# Side-chain swaps in a minibinder against a nucleotidyl transferase domain protein

The target is a polymerase nucleotidyl transferase domain-containing protein from Alphaproteobacteria.

Target sequence: MGLVAQNLGGRVVSSALFPELSTLLGRIQETYRPVDIILYGSRARGEATAQSDWDLKVIVDDNAPDDVLSPMLGWTIQEGTGVHADVSCARLSDFQADMMVANSAASHIVGDGLVLLVD

Starting minibinder: SELTLEVIIKDGGATVILTIIFDGDTVTATITVDDDGDEYTKIIEAPSLEAAEELIKEFLEDNKESEAYDLLKRVLPRVQLYNAMFAVLAQ

Co-folded model of the target and the binder:
């Protein structure tokens, strides 16, 4: 029995719906210790092909060390996990501010994203 | 109508379950802590998600000395994220 979440219009879902991400999500949890992980883009919208990347936003606490914000870490963490993923990271307060900006990347992530309950 | 959120946070042998129910008038936030069989529950009622967030902050401050505090404090960022996302999605 997986975790059950009912809200944000069905936008909080079990990561078990995406078994392809299992290895990557485990690494993200260990490395980033995130607040939450958001799947967005075509995979979240149900519009993906087999060749589509997995777009993941990793939300970290505001006191997380700066080195987890590195794009290099996001690139390296997906290597050898069985998927091609774009992993980016943001601090919670920065993501909150950015989602309120019209047509920002963060507002689009909120608009079509799924929060993945990992565990 | 009714909005329900259930979030489970686990670390080792401890579990925190946060349930938020919003019926259009009242938010009820239930925080259940189970730390190796020592279980307790806090119920918070508020007129809005923003007010519930403030009461959760007060609850955390009152519980800084709890052995489960490190796990409990992880509730607040999730509430803050979900409140912000709800505000955007409800526009």
């Amino acid at each position: 029995m997986g975790l059950v979440a009912q809200n944000l219009g069905g936008r909080v879902v079990s990561s078990a719906l995406f078994p392809e991400l299992s290895t990557l999500l485990g690494r993200i949890q260990e490395t980033y210790r995130p607040v939450d992980i958001i799947l967005y883009g075509s995979r979240a919208r149900g519009e993906a092909t087999a060749q589509s990347d997995w777009d993941l936003k990793v939300i970290v606490d505001d006191n997380a060390p700066d080195d987890v914000l590195s794009p290099m870490l996001g690139w390296t963490i997906q290597e050898g996990t069985g998927v091609h993923a774009d992993v980016s990271c943001a601090r919670l307060s920065d993501f909150q501010a950015d989602m309120m900006v019209a047509n920002s990347a963060a507002s689009h992530i909120v608009g079509d994203g799924l929060v993945l309950l990992v565990d | 109508s009714e909005l329900t959120l259930e979030v489970i946070i686990k670390d080792g042998g401890a579990t925190v379950i946060l349930t938020i129910i919003f019926d259009g008038d009242t938010v009820t936030a239930t925080i259940t802590v189970d730390d190796d069989g020592d279980e307790y529950t806090k119920i918070i009622e508020a007129p809005s998600l923003e007010a519930a967030e403030e009461l959760i902050k007060e609850f955390l401050e009152d519980n800084k000395e709890s052995e489960a505090y490190d796990l409990l404090k992880r509730v607040l960022p999730r509430v803050q994220l979900y409140n912000a996302m709800f505000a955007v999605l409800a526009q």

Every structure described here, and every effect on binding, is a computational estimate rather than a measurement.

## Candidate 1: I8W/L81A

As I read the prediction, I8W/L81A is a large loss for binding. In the starting design, L81 on the binder's second helix rests against target D36, L92 and F95, while I8 on its first strand only grazes target L3. After the swaps, the binder has no reliable placement. Alanine probably leaves a hydrophobic patch underfilled, though the bulky tryptophan may share the blame. The starting design remains the parent sequence, the best so far and the base for further swaps.

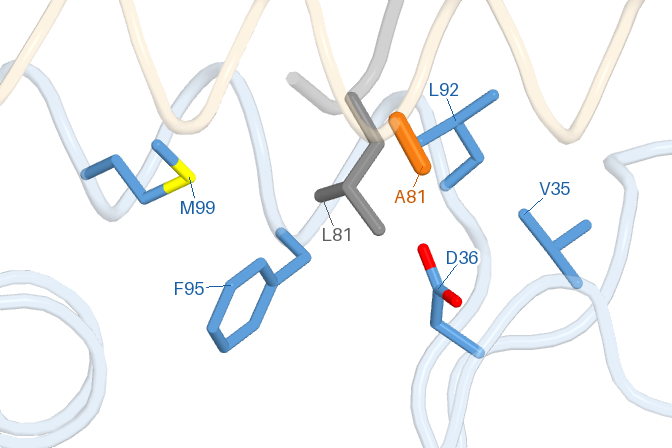
Binder swap L81A near target D36, L92 and F95, with the old side chain gray, the new one orange and target residues blue. These views use one predicted model apiece and draw its polar contacts as dashes; the text goes by what most predictions agree on, which may be fewer bonds.

## Candidate 2: R78N/F86L

R78N/F86L: a much worse binder, by prediction. On the parent's second helix, R78 lies against target V35 and D36 and forms a salt bridge with the latter, while F86 meets target L8. Neutral asparagine cannot keep that charge pair, and leucine offers less surface than phenylalanine. Either change could explain why no convincing complex emerges.

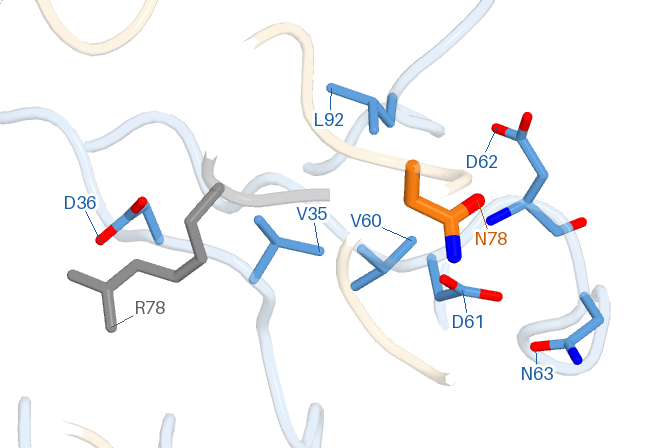
R78N, overlaid on the parent's pose, near target V35, D36 and D61.

## Candidate 3: I8V/L81I

Our model suggests that I8V/L81I severely hinders recognition of the target. Both swaps look conservative, yet the binding geometry becomes uncertain. Isoleucine branches closer to the backbone than leucine, so it may fit poorly against target L92 and F95. The effect of shortening binder I8 cannot be separated out.

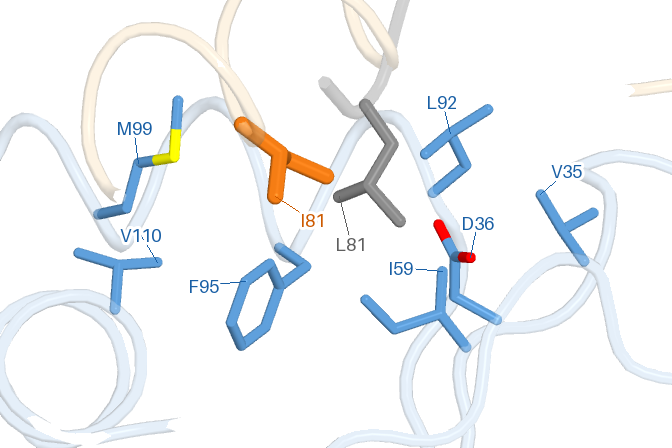
L81I among target D36, I59, L92 and F95.

## Candidate 4: E6K/K10E

With E6K/K10E modifying the binder's first strand, its predicted affinity falls. Position 6 skims the target before and after. K10 loses its slight contact with target D119, while the new E10 hydrogen bonds to the backbone of target G2, and binder L3 reaches target L8. These gains do not explain the decline, although glutamate may be unwelcome near the acidic D119.

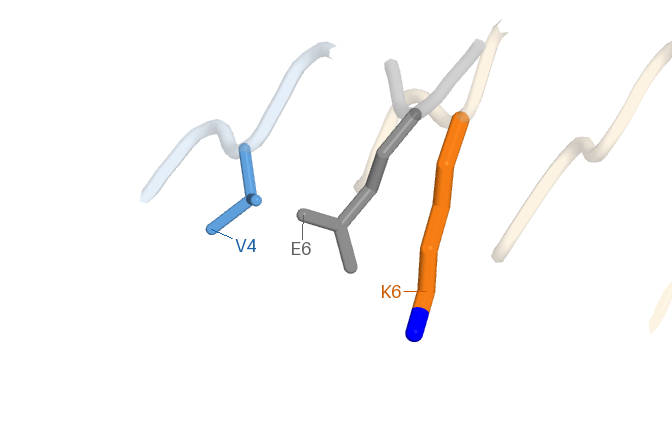
E6K beside target V4.

## Candidate 5: L5M/R78K

Against the parent sequence, L5M/R78K is predicted to make a better binder. K78 keeps the salt bridge to target D36 and adds a hydrogen bond to the backbone of target V35. M5, like the leucine before it, only brushes the target. Binder E6 gains a backbone hydrogen bond to target N7, and binder Y82 gives up target D36 and picks up V12. Lysine may suit its site better than arginine, but neither swap is tested alone. Both are carried forward.

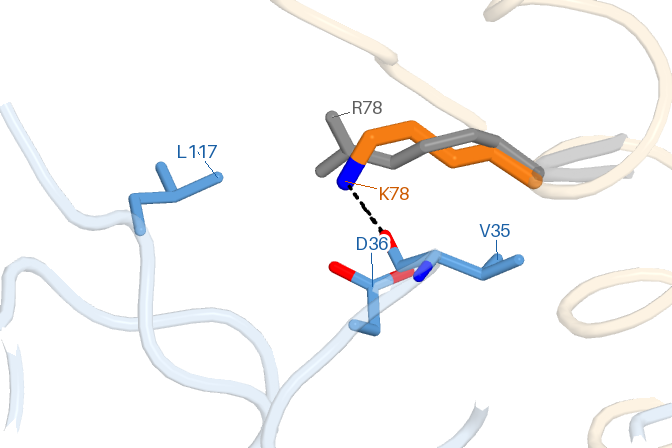
R78K with target V35, D36 and L117.

## Candidate 6: M5Q/P77W

M5Q/P77W on this target: a probable impairment in modelled binding. P77, in the binder's second helix, touches only target V35. Tryptophan instead hydrogen bonds to target D36 and spreads over I59, L92, F95, Q96 and M99, while Q5 meets target L8 and V12. However, the binder shifts, losing the hydrogen bonds made by its E6, K78 and Q80. The added surface apparently fails to repay that cost.

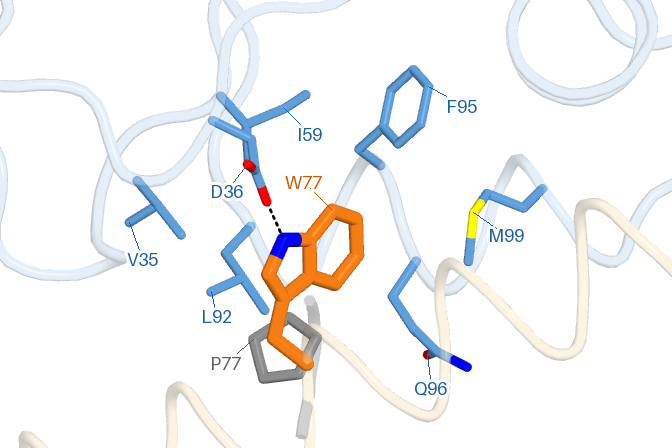
P77W near target D36, L92 and F95, with the parent overlaid on the new pose.

## Candidate 7: Y82F/A84Y

The way I see it, Y82F/A84Y is a heavy loss for predicted binding. On the parent's second helix, Y82 contacts target L8, V12 and V115, and A84 sits against target M99. The candidate finds no dependable binding position. Tyrosine may be too large for the space alanine occupies, though removing the hydroxyl at position 82 could also matter.

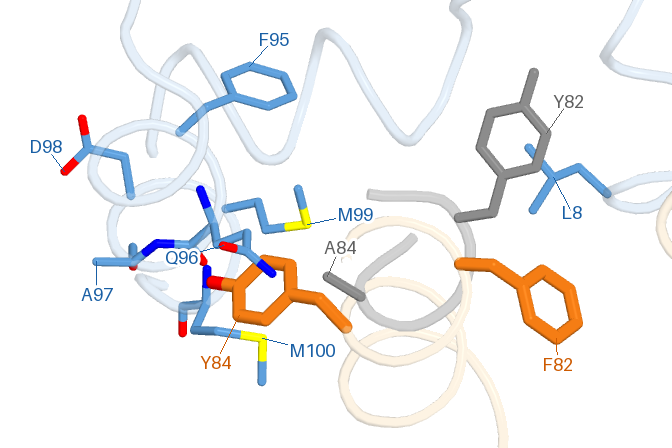
Y82F/A84Y, overlaid on the parent's pose, with target L8, Q96, M99 and M100.

## Candidate 8: P77H/L81M

P77H/L81M: a far weaker binder in the model. The parent holds P77 against target V35 and L81 against target D36, L92 and F95, but the new complex is too uncertain to assign contacts. Histidine adds bulk and polarity, and flexible methionine may fill the leucine site less snugly.

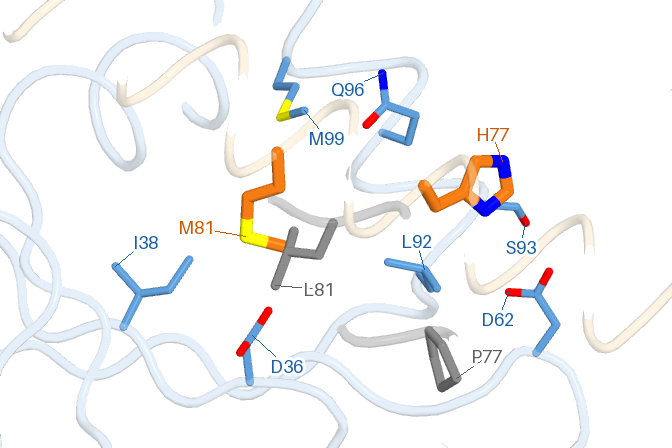
P77H/L81M near target D36, L92, Q96 and M99.

## Candidate 9: Y82W/L89V

The calculation suggests that Y82W/L89V greatly hinders recognition. W82 keeps target V12 and hydrogen bonds to D36, but lets go of L8 and V115. Farther along the helix, binder L89 lies against target R11 and V110, whereas the shorter valine scarcely reaches V110. Binder E6 also loses its bond to target N7, and binder A84 its contact with target M99. Thinner packing is a plausible cause.

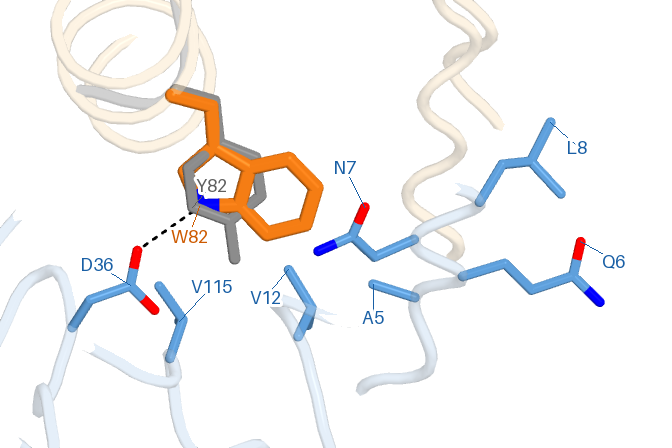
Y82W with target L8, V12, D36 and V115.

## Candidate 10: E6K/V7A

Through E6K/V7A the first strand is modified, and the binder's computed affinity rises sharply. The backbone bond from E6 to target N7 disappears. K6 lightly touches target V12 and L117, and A7 grazes L117, where valine had no lasting contact. The binder repositions: its M5 settles on target V12, its Y82 leaves V12 and regains the hydrogen bond to target D36, and its Y82 and M85 both leave target L8.

The benefit probably comes from this rearrangement, since the swapped residues contribute little directly. E6K also appears in the unsuccessful fourth candidate, so it cannot simply take the credit. Both swaps enter the parent sequence.

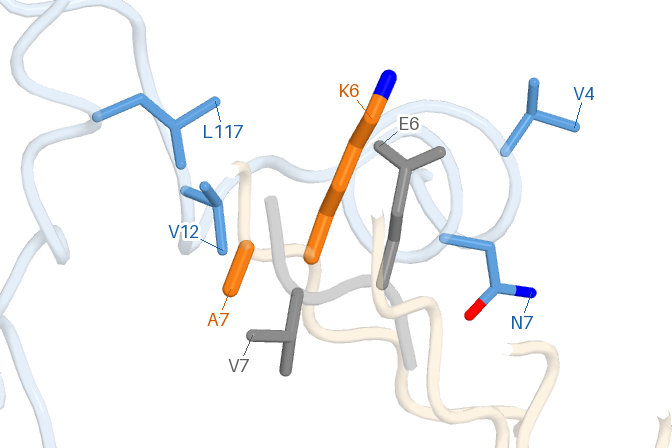
E6K/V7A with target V4, N7, V12 and L117.

## Candidate 11: S1L/P77V

Compared with the parent sequence, S1L/P77V is predicted to leave a much poorer binder. Leucine brings the binder's previously unengaged first residue onto target L8, which binder F86 also reaches. Position 77 trades target V35 for L92. Meanwhile, binder Q80 loses its backbone hydrogen bond to target Q96, and binder L81 separates from target F95. Those central contacts seem to matter more than the new ones.

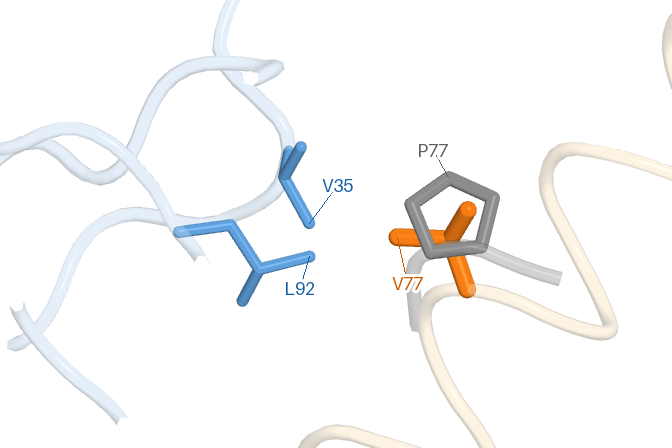
P77V with target V35 and L92.

## Candidate 12: K42E/L49P

K42E/L49P on this target: a probable improvement in computed binding. Position 42 is on the binder's fourth strand and position 49 in its first helix, and neither holds a contact with the target before or after. Even so, binder L3 now rests on target R11, and binder I8 on target L117. An indirect effect on fold or charge is possible, but the contacts do not reveal how. Both swaps are kept.

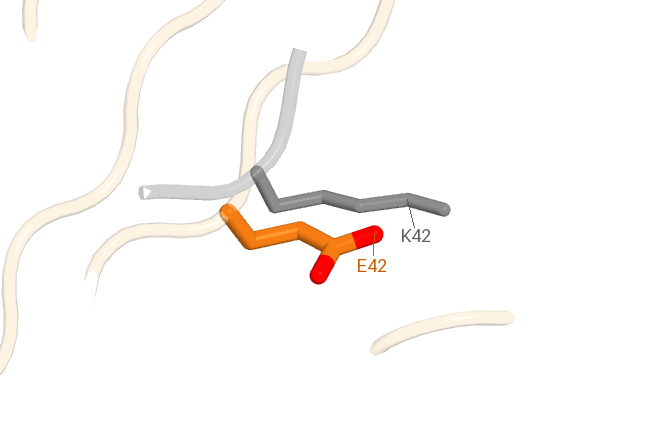
K42E, with no target residue close enough to draw.

## Candidate 13: I8M/L81I

On my reading of the model, I8M/L81I is a major loss for binding. The swaps alter the side chains facing target L117 and the target's D36, L92 and F95 patch, and no trustworthy complex results. L81I has now fared badly in two backgrounds, which suggests a need for leucine's shape, although position 8 changes both times.

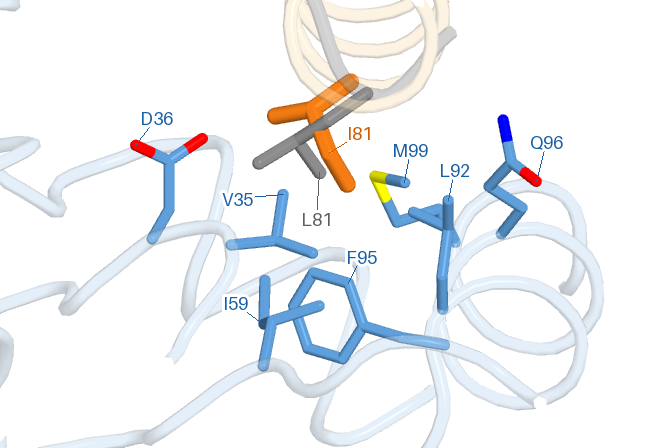
L81I near target D36, L92, F95 and M99.

## Candidate 14: A7Y/P77M

A7Y/P77M: expect a far worse binder. M77 keeps target V35 and adds D61 and L92, while Y7 skims target D36 instead of L117. The binder moves, and although its first strand finds target L3 and N7, binder L3 leaves target R11 and binder M5 leaves target V12 and V115. The larger side chains may push the strand out of a favorable position.

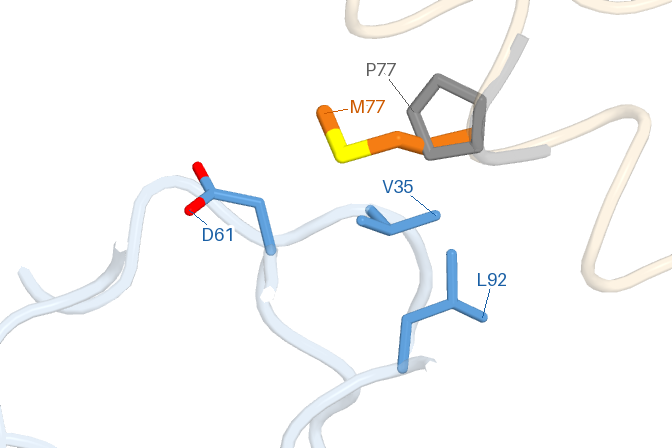
P77M with target V35, D61 and L92.

## Candidate 15: E2D/A7V

Our model indicates that E2D/A7V strongly hinders recognition. On the first strand, D2 loses glutamate's faint contact with target G9, and the restored V7 presses more fully on target L117. Binder A84 gains target Q96, but binder L3 loses target R11, and the parent's salt bridge from K10 to target D119 breaks. Together with candidate 10, this hints that a small residue at position 7 helps seat the strand, though neither candidate isolates it.

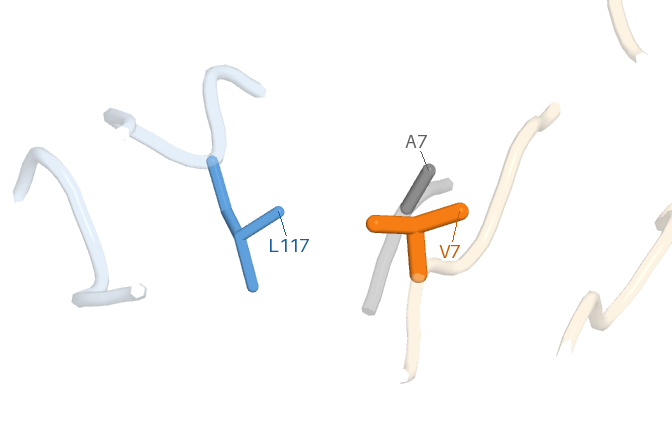
A7V beside target L117.

## Candidate 16: M5Q/I8V

When M5Q/I8V modifies the binder, its predicted affinity falls. Q5 retains target V12 and V115 but misses R11, and V8 gives up target L117, only brushing D119. Binder L3 and L89 also lose target R11, and binder K10 loses its salt bridge. A more polar residue at 5 and a shorter one at 8 probably loosen the strand's hydrophobic grip.

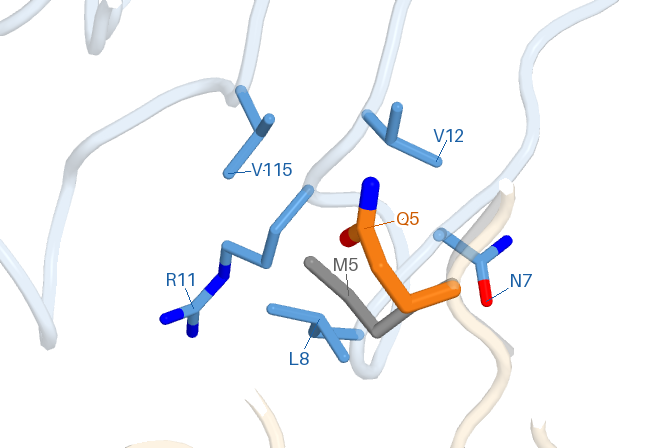
M5Q near target R11, V12 and V115.

## Candidate 17: Q80L/L81M

Against the parent sequence, Q80L/L81M is predicted to give a far poorer binder. The parent's Q80 makes a backbone hydrogen bond to target Q96, next to L81 on its hydrophobic patch. The candidate cannot be placed with any certainty. This fits the other losses involving L81, although removing the polar glutamine may contribute.

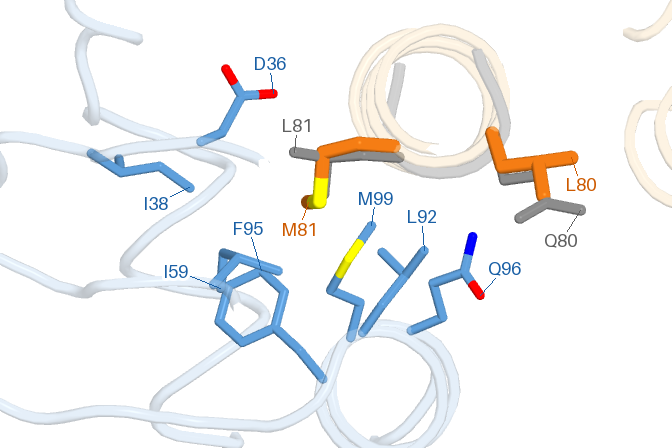
Q80L/L81M with target L92, F95, Q96 and M99.

## The resulting design: L5M/E6K/V7A/K42E/L49P/R78K

Candidate 12 is the best overall. It combines L5M/R78K, E6K/V7A and K42E/L49P, has a confidently modelled interface, and is predicted to bind far better than the starting design.

Final sequence: SELTMKAIIKDGGATVILTIIFDGDTVTATITVDDDGDEYTEIIEAPSPEAAEELIKEFLEDNKESEAYDLLKRVLPKVQLYNAMFAVLAQ

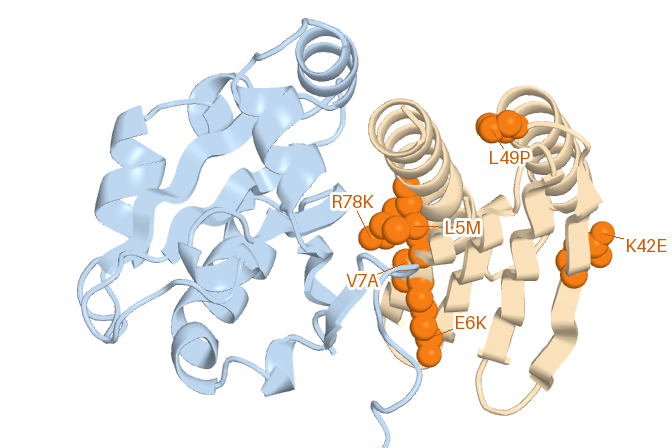
The final complex, with the target pale blue, the binder pale orange and side chains that differ from the start as orange spheres.

## What the predictions favor

The binder's second helix carries much of the interface. The predictions favor leucine at 81 against target L92 and F95, a small A84 against target M99, and hydrophobic M85, V88 and L89 around target V110. Polar contacts complete this face: binder K78 supplies a positive charge and Y82 a hydrogen bond for target D36, while binder Q80 makes a backbone hydrogen bond to target Q96.

The first strand provides a second grip. Here the favored design has hydrophobic L3, M5 and I8 along target R11, V12, V115 and L117, alanine at 7, and a positive K10 opposite target D119.

The predictions argue against replacing binder L81, P77 or I8, since every candidate that does so loses, and against adding bulk at 7 or 84 or shortening L89. Because all swaps come in pairs, these preferences remain inferences. Above all, the predictions discourage gaining contact at one position at the cost of unseating the helix or the strand.